Q: The target is the MspA protein from Tsukamurella, possibly just one domain of it, and the binder is a 94-residue minibinder.

Target sequence: MLRKTLVTGIAAAGLVAGIAAPAQAAPLAVPQVPLTATQVAGLGIPQPFTTRIGADTTGRPGEVRLAAHSSVGYNSYMSLVRIDFRNLRTGARGSVTVKPFTLGQVPDTAVAQTGTGRVAYTARFVSSGTVAVVLAPTPGSGSFDVR

Starting binder: MKVLVIVDGYEVELDMEVVSLKDDEMILDLNIDGKNYELILTVKDGKLYIKLIDKDKGEVVEEKEEDAASTWMGNLYKGLVAVAEYIIREAENN

Computed backbone of the complex, before any changes:
Amino acid sequence: MLRKTLVTGIAAAGLVAGIAAPAQAAPLAVPQVPLTATQVAGLGIPQPFTTRIGADTTGRPGEVRLAAHSSVGYNSYMSLVRIDFRNLRTGARGSVTVKPFTLGQVPDTAVAQTGTGRVAYTARFVSSGTVAVVLAPTPGSGSFDVR
Amino acid sequence: MKVLVIVDGYEVELDMEVVSLKDDEMILDLNIDGKNYELILTVKDGKLYIKLIDKDKGEVVEEKEEDAASTWMGNLYKGLVAVAEYIIREAENN
């Protein structure tokens, strides 16, 4: 399957500058099958990894903050993670794309307007504008409840 | 084995099977959007020769030369990138 994902060099997710919102992010339970693969870059060194989707409240109804948590260090040749979601109550669909990160890296998150209800998603690797070969990708999938 | 090749903002999904591996040659069967290809990777004198055959037409559709990698995984990486570049060019030209 041939797909084109246009990734501009502009990471607009989370650019809500100057807002010191008092709302506390709280983690949501996300029962899931993690996104897994082995990534190979130009040096030919295979790196297996597991990426799990995290979801946090934002303090606004129908809104959730999504992130992709990697189990291993993610180097400059990493792929992005596209999260396609569907609100099972309303049928509404959407997507966000985030850079997966691990402990000690700067987090990347995206705010998703899911609406309230049970939200199901799939997660897959997409282009960051770099070159990568991803062996045996197993798409991630899961659900979470949005208030 | 499923493989995703990411290049130039494109994502090429393919299914591959290594059908032969010798000291200086790797041969793979590829299926890409229902079309069958054979990828032949040959290493000689520090060079990697990449040949892609459209099996339905019996035609060589891409040939490339690269510096050989130090491992067969590195050579496979280069071969799969070349395949993806060919698929993208074909899609853009049609």

Where on the target does the binder sit?

A: All the structures and outcomes here are computed predictions, not measurements. The site consists largely of strands, including target Met1 to Leu6, Arg124 to Pro137, and a patch around Val40. The binder's first strand pairs through its backbone with target Ala132, Val134 and Ala136, and its second with target Met1 and Arg3. Its helix covers nonpolar residues such as target Val40 and Val133.

Q: With this binder as the parent sequence, what happens with p.Ile6Ala, p.Glu11Gln and p.Tyr77Gln?

A: The variant comes out far behind in the prediction and cannot be reliably placed on the target. In the parent, binder Ile6 rests against target Ser127 and Ala132, binder Glu11 forms a salt bridge with target Arg124, and binder Tyr77 covers target Val40 to Gly42 and Val133. The mutations remove both nonpolar bulk and a charge, and either loss could matter.

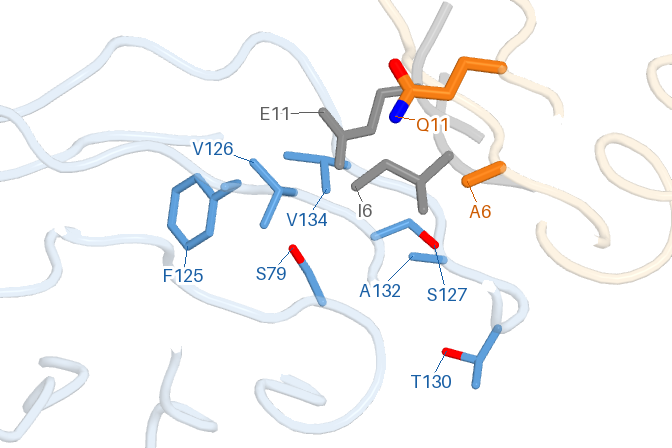
Binder p.Ile6Ala and p.Glu11Gln near target Val126, Ser127 and Ala132, with old side chains gray, new ones orange and target residues blue. Here and below, any dashes link polar atoms that lie close in one sampled model; the discussion ignores those that don't recur across predictions.

Q: What about p.Ile6Lys with p.Met73Tyr?

A: Predicted affinity decreases sharply, and no dependable binding arrangement emerges. Lysine brings a charge to where binder Ile6 meets target Ala132, while a rigid ring replaces the flexible binder Met73 beside target Val40 and Leu135. Either could be a poor fit.

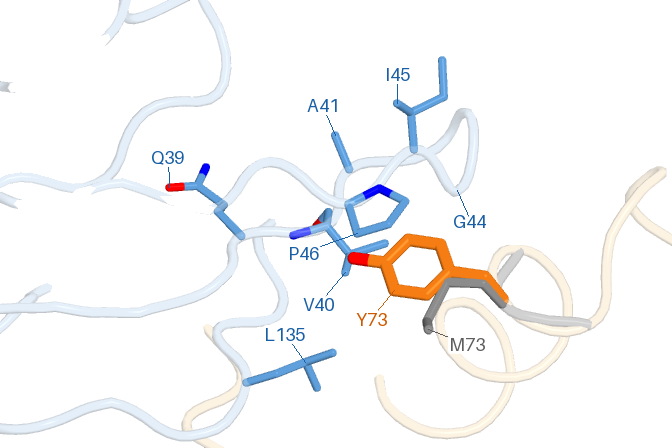
Binder p.Met73Tyr, overlaid on the parent's pose, near target Val40, Pro46 and Leu135.

Q: How do p.Val3Phe, p.Tyr10Trp and p.Tyr77Met fare?

A: Together they are predicted to be very harmful. In the parent, binder Val3 contacts target Leu135, and binder Tyr10 lies against target Leu2 and Lys4. Both grow while the helix loses a ring, but the variant's placement is too uncertain to show whether crowding or lost coverage is responsible.

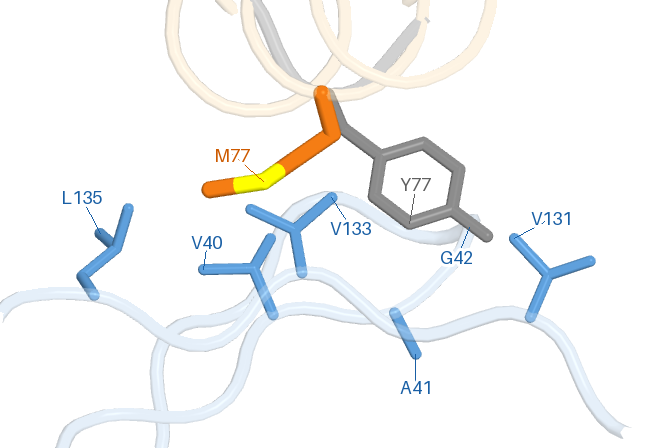
Binder p.Tyr77Met, overlaid on the parent's pose, near target Val40 and Val133.

Q: And p.Met73Tyr with p.Tyr77His?

A: This pair falls far behind in the prediction, with no trustworthy complex. Both original helix residues touch target Val40. More polar side chains may cover that hydrophobic patch less well.

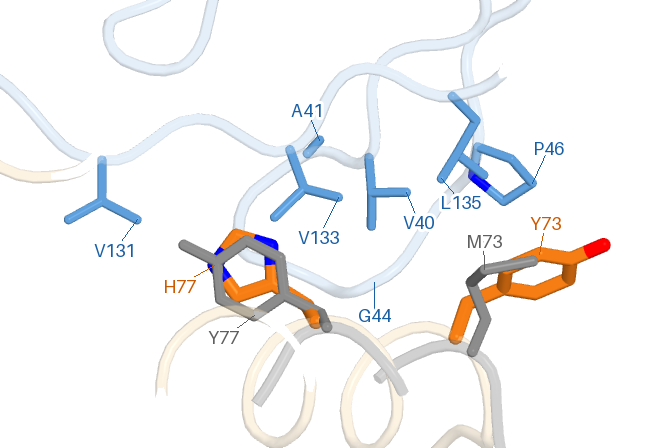
Binder p.Tyr77His and p.Met73Tyr with target Val40, Val133 and Leu135.

Q: The next round combines p.Leu4Gly, p.Ile87Leu and p.Ile88Tyr. What follows?

A: A large decrease in predicted affinity, with the binder's position unresolved. Binder Leu4 pairs by its backbone with target Val134, whereas binder Ile87 and Ile88 only graze target Leu2. Glycine can make the same backbone bonds, but its flexibility may loosen the strand.

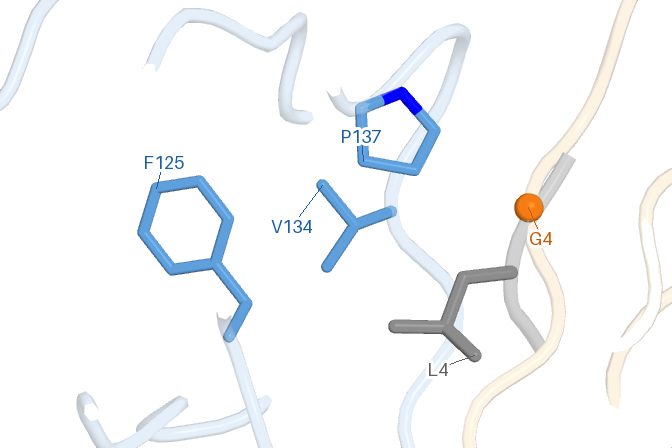
Binder p.Leu4Gly with target Phe125, Val134 and Pro137.

Q: What do p.Ala69Ser, p.Met73Trp and p.Tyr77Phe do?

A: They are predicted to be strongly harmful, leaving no reliable interface. Binder Ala69 has no lasting target contact, so suspicion falls on the helix, where a bulkier ring or a missing hydroxyl might upset the fit around target Val40.

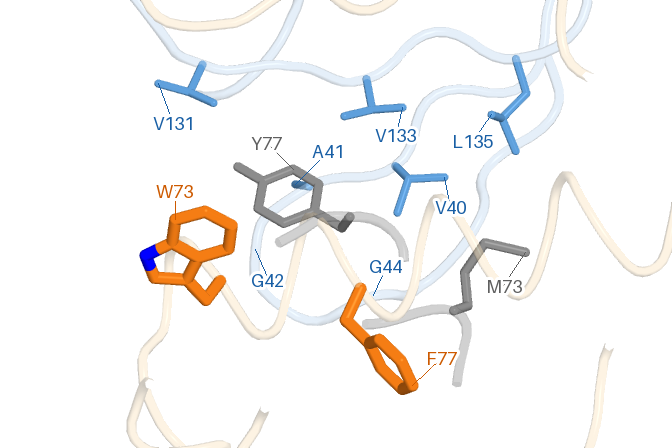
Binder p.Tyr77Phe and p.Met73Trp, overlaid on the parent's pose, near target Val40, Val133 and Leu135.

Q: What about p.Lys2Thr and p.Glu11Tyr?

A: Predicted affinity decreases greatly, and the docking is uncertain. Binder Lys2 bonds to target Ala136 through its backbone, which threonine could also do. Binder Glu11 hydrogen-bonds to target Thr5 and Ser127 besides pairing with target Arg124, so losing its carboxylate is a plausible cause.

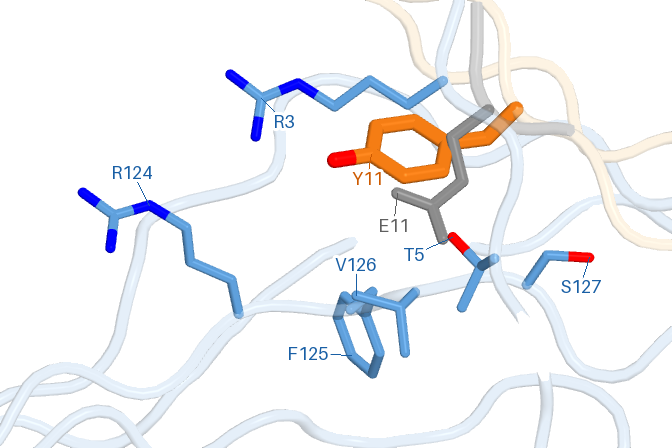
Binder p.Glu11Tyr with target Arg3, Thr5 and Arg124.

Q: How does the round with p.Met1Tyr, p.Val7Tyr and p.Gly74Ser turn out?

A: It comes out far behind in the prediction, without a settled placement. In the parent, binder Met1 meets target Leu135, binder Val7 meets target Val131, and binder Gly74 brushes target Gly44. Each replacement is larger and may lack room.

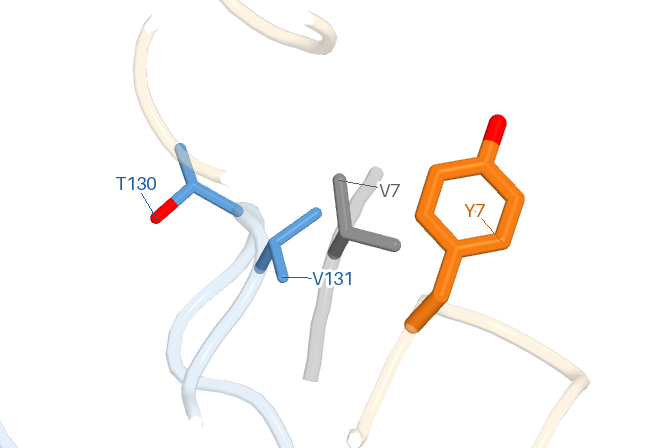
Binder p.Val7Tyr with target Thr130 and Val131.

Q: And p.Met73Val, p.Tyr77Val and p.Leu80Met?

A: The combination is predicted to be very harmful, and its contacts cannot be read reliably. Valine is short and favors helices less, so it may fail to reach target Val40 as binder Met73 and Tyr77 do. Binder Leu80 only skims target Val133 in the parent.

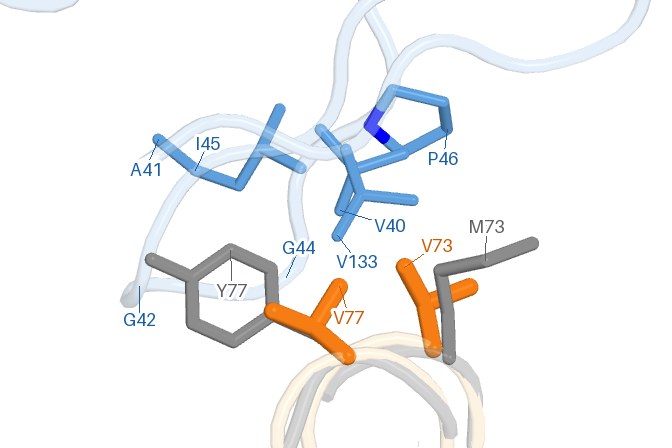
Binder p.Tyr77Val and p.Met73Val, overlaid on the parent's pose, near target Val40, Pro46 and Val133.

Q: What comes of p.Leu4Ala, p.Glu13Tyr and p.Gly74Ala?

A: A steep decrease in predicted affinity, with no convincing complex. Binder Leu4 and Glu13 pair with target Val134 and Met1 respectively, so both pairing strands change, along with the helix near target Gly44. The effects cannot be separated.

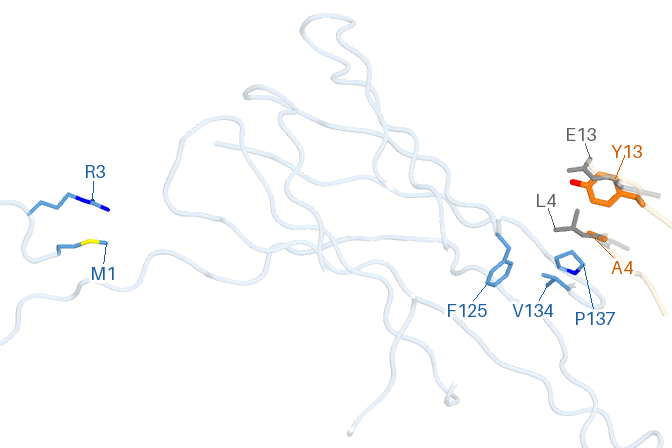
Binder p.Leu4Ala and p.Glu13Tyr with target Met1, Val134 and Pro137.

Q: What about p.Lys2Glu, p.Leu4Phe and p.Val5Ile?

A: The prediction puts them far behind and leaves the binding geometry unclear. All lie in the binder strand that runs along target Ala132 to Ala136. Reversed charge or extra bulk might disturb that pairing, but the contacts do not settle it.

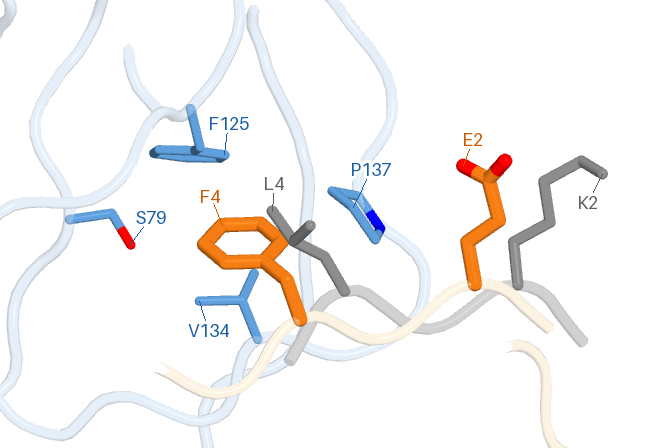
Binder p.Leu4Phe and p.Lys2Glu with target Phe125, Val134 and Pro137.

Q: How do p.Ile6Phe, p.Val7Ala and p.Glu62Asp fare?

A: They come out behind in the prediction, again without a dependable placement, so the starting binder remains the parent sequence. Binder position 6 grows beside target Ala132, while alanine trims the side chain that meets target Val131. Binder Glu62 has no persistent target contact.

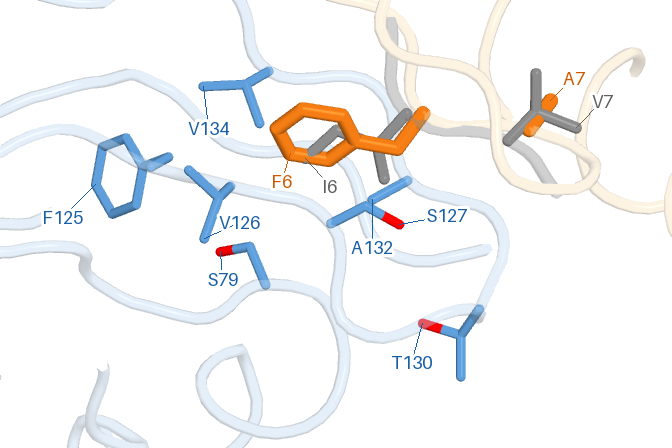
Binder p.Ile6Phe and p.Val7Ala with target Phe125, Thr130 and Ala132.

Q: And p.Ile6Phe with p.Ser70Leu?

A: Predicted affinity increases greatly, and both mutations enter the parent sequence. Binder Phe6 keeps isoleucine's contacts with target Ser127 and Ala132 and also reaches target Ser79, Phe125, Val126 and Val134. Binder Leu4 now touches target Pro137, while binder position 70 makes no lasting contact before or after.

The broad ring probably fills a surface that isoleucine only partly covers, although it is never tested alone. Since the previous round also contains it, the accompanying mutations evidently matter, perhaps especially the loss of binder Val7 there.

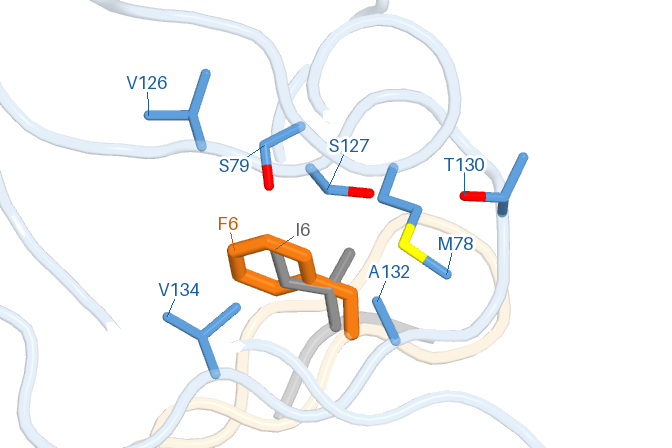
Binder p.Ile6Phe with target Ser79, Val126, Ser127, Ala132 and Val134.

Q: On this parent, what do p.Asp8Phe and p.Glu11Leu do?

A: The pair is predicted to be harmful and is dropped. Binder Asp8 only brushes target Lys4, whereas the phenylalanine contacts target Thr130 and Val131 and gains a backbone bond to that threonine. However, binder Leu11 loses glutamate's hold on the target, including salt bridges to Arg3 and Arg124 and hydrogen bonds to Thr5 and Ser127. Elsewhere, binder Tyr77 gains target Ala132 and binder Met1 loses target Leu135. The lost polar network likely outweighs the new packing.

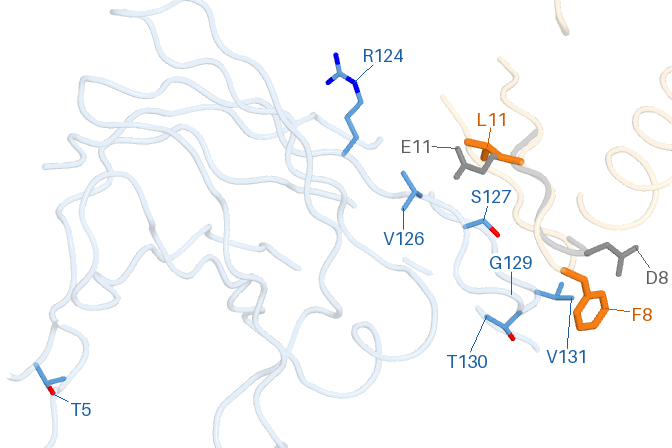
Binder p.Glu11Leu and p.Asp8Phe with target Arg124, Thr130 and Val131.

Q: What happens with p.Phe6Val and p.Tyr77Leu?

A: Predicted affinity decreases sharply, so the parent sequence stays. The variant cannot be placed with confidence. Smaller side chains replace the rings covering target Phe125 and Val134 on one side and target Val40 and Val133 on the other, plausibly leaving those surfaces underfilled.

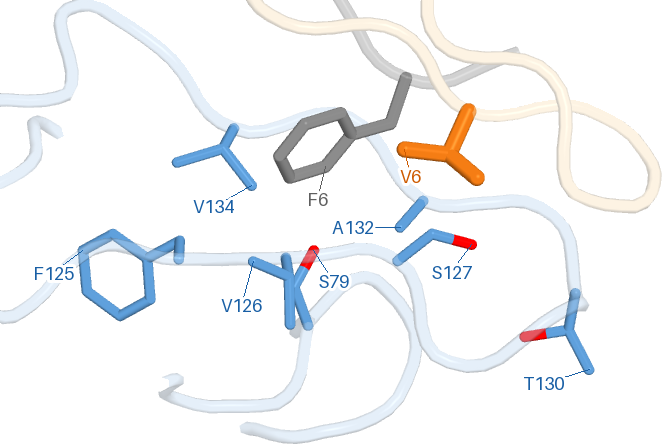
Binder p.Phe6Val with target Phe125, Ala132 and Val134.

Q: What about p.Asp8Gly, p.Gly9Gln and p.Asp67Ser?

A: This variant comes out ahead in the prediction and becomes the parent sequence. In place of aspartate's faint contact, binder Gly8 makes backbone hydrogen bonds to target Ser127 and Thr130. Binder Gln9 keeps the backbone bond to target Thr5 and adds contact with target Lys4. Binder Glu11 gives up its contacts with target Val126 and Ser127, and binder position 67 stays out of steady contact. Glycine may let the loop turn closer to the target, though no mutation is isolated.

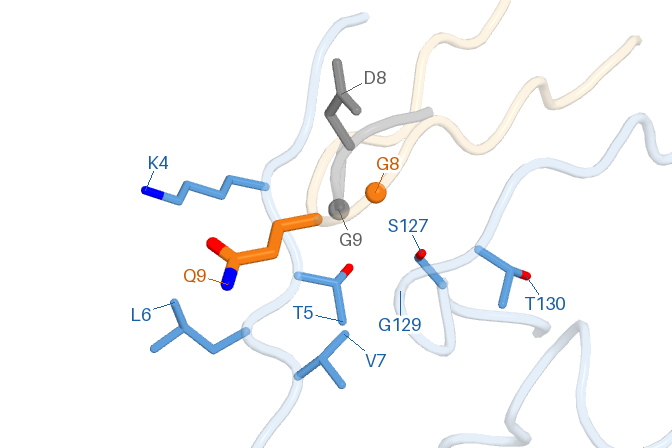
Binder p.Gly9Gln and p.Asp8Gly with target Lys4, Thr5, Ser127 and Thr130.

Q: And p.Gln9Gly with p.Tyr77His?

A: They are predicted to be harmful and are not kept. Binder Gly9 loses contact with target Lys4 and Thr5, and binder Gly8 loses its bonds to target Ser127 and Thr130, suggesting that adjacent glycines leave the loop too loose. Binder His77 still meets target Val40, Gly42 and Val133 and hydrogen-bonds to the Val40 backbone, but misses target Ala41. Binder Phe6 picks up target Ser79. Either mutation could account for the decline.

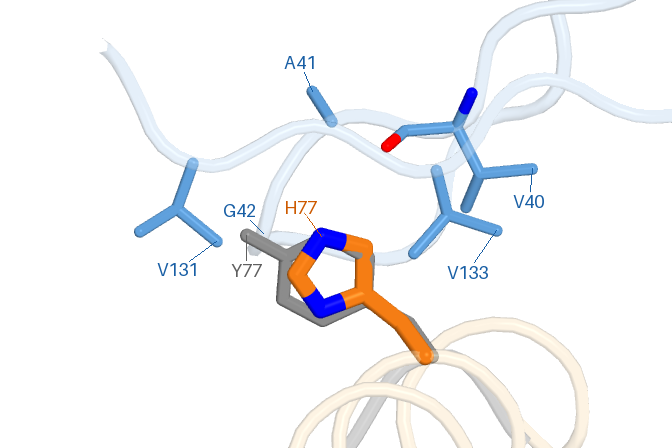
Binder p.Tyr77His with target Val40, Ala41, Gly42 and Val133.

Q: Which design is best overall?

A: The one carrying p.Ile6Phe, p.Asp8Gly, p.Gly9Gln, p.Asp67Ser and p.Ser70Leu. It comes out far ahead of the start in the prediction, with a confidently modelled interface.

Final binder: MKVLVFVGQYEVELDMEVVSLKDDEMILDLNIDGKNYELILTVKDGKLYIKLIDKDKGEVVEEKEESAALTWMGNLYKGLVAVAEYIIREAENN

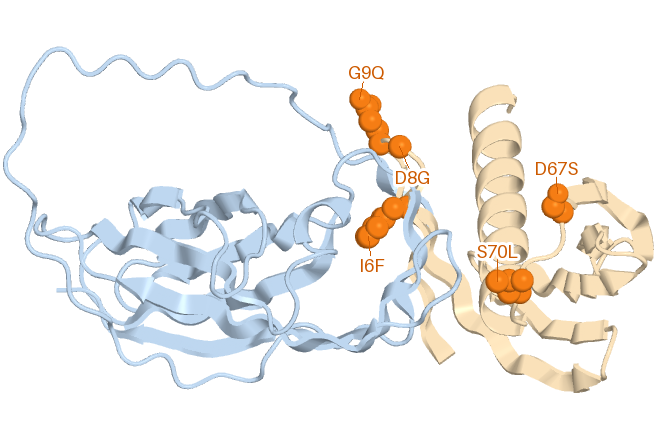
The whole final complex, with the target pale blue, the binder pale orange and side chains that differ from the start as orange spheres.

Q: So what does this target want from a binder?

A: The predictions favor backbone pairing along both target strands, supported by well-fitted side chains. Binder position 6 suits an aromatic ring against target Phe125 to Ser127, Ala132 and Val134, and binder position 11 suits glutamate facing target Arg3 and Arg124. Between them, the favored binder loop has Gly8 followed by Gln9. Binder Met1, Val3, Leu4 and Val5 supply nonpolar contact along the strand, while binder Met73, Tyr77, Leu80 and Val81 cover the patch around target Val40, Val131 and Val133.

Because the mutations come in groups, the warnings are inferences. The predictions disfavor variants that make binder position 6 small or charged, remove the charge at 11, put glycine at both 8 and 9, or replace binder Leu4, Val7, Met73 or Tyr77.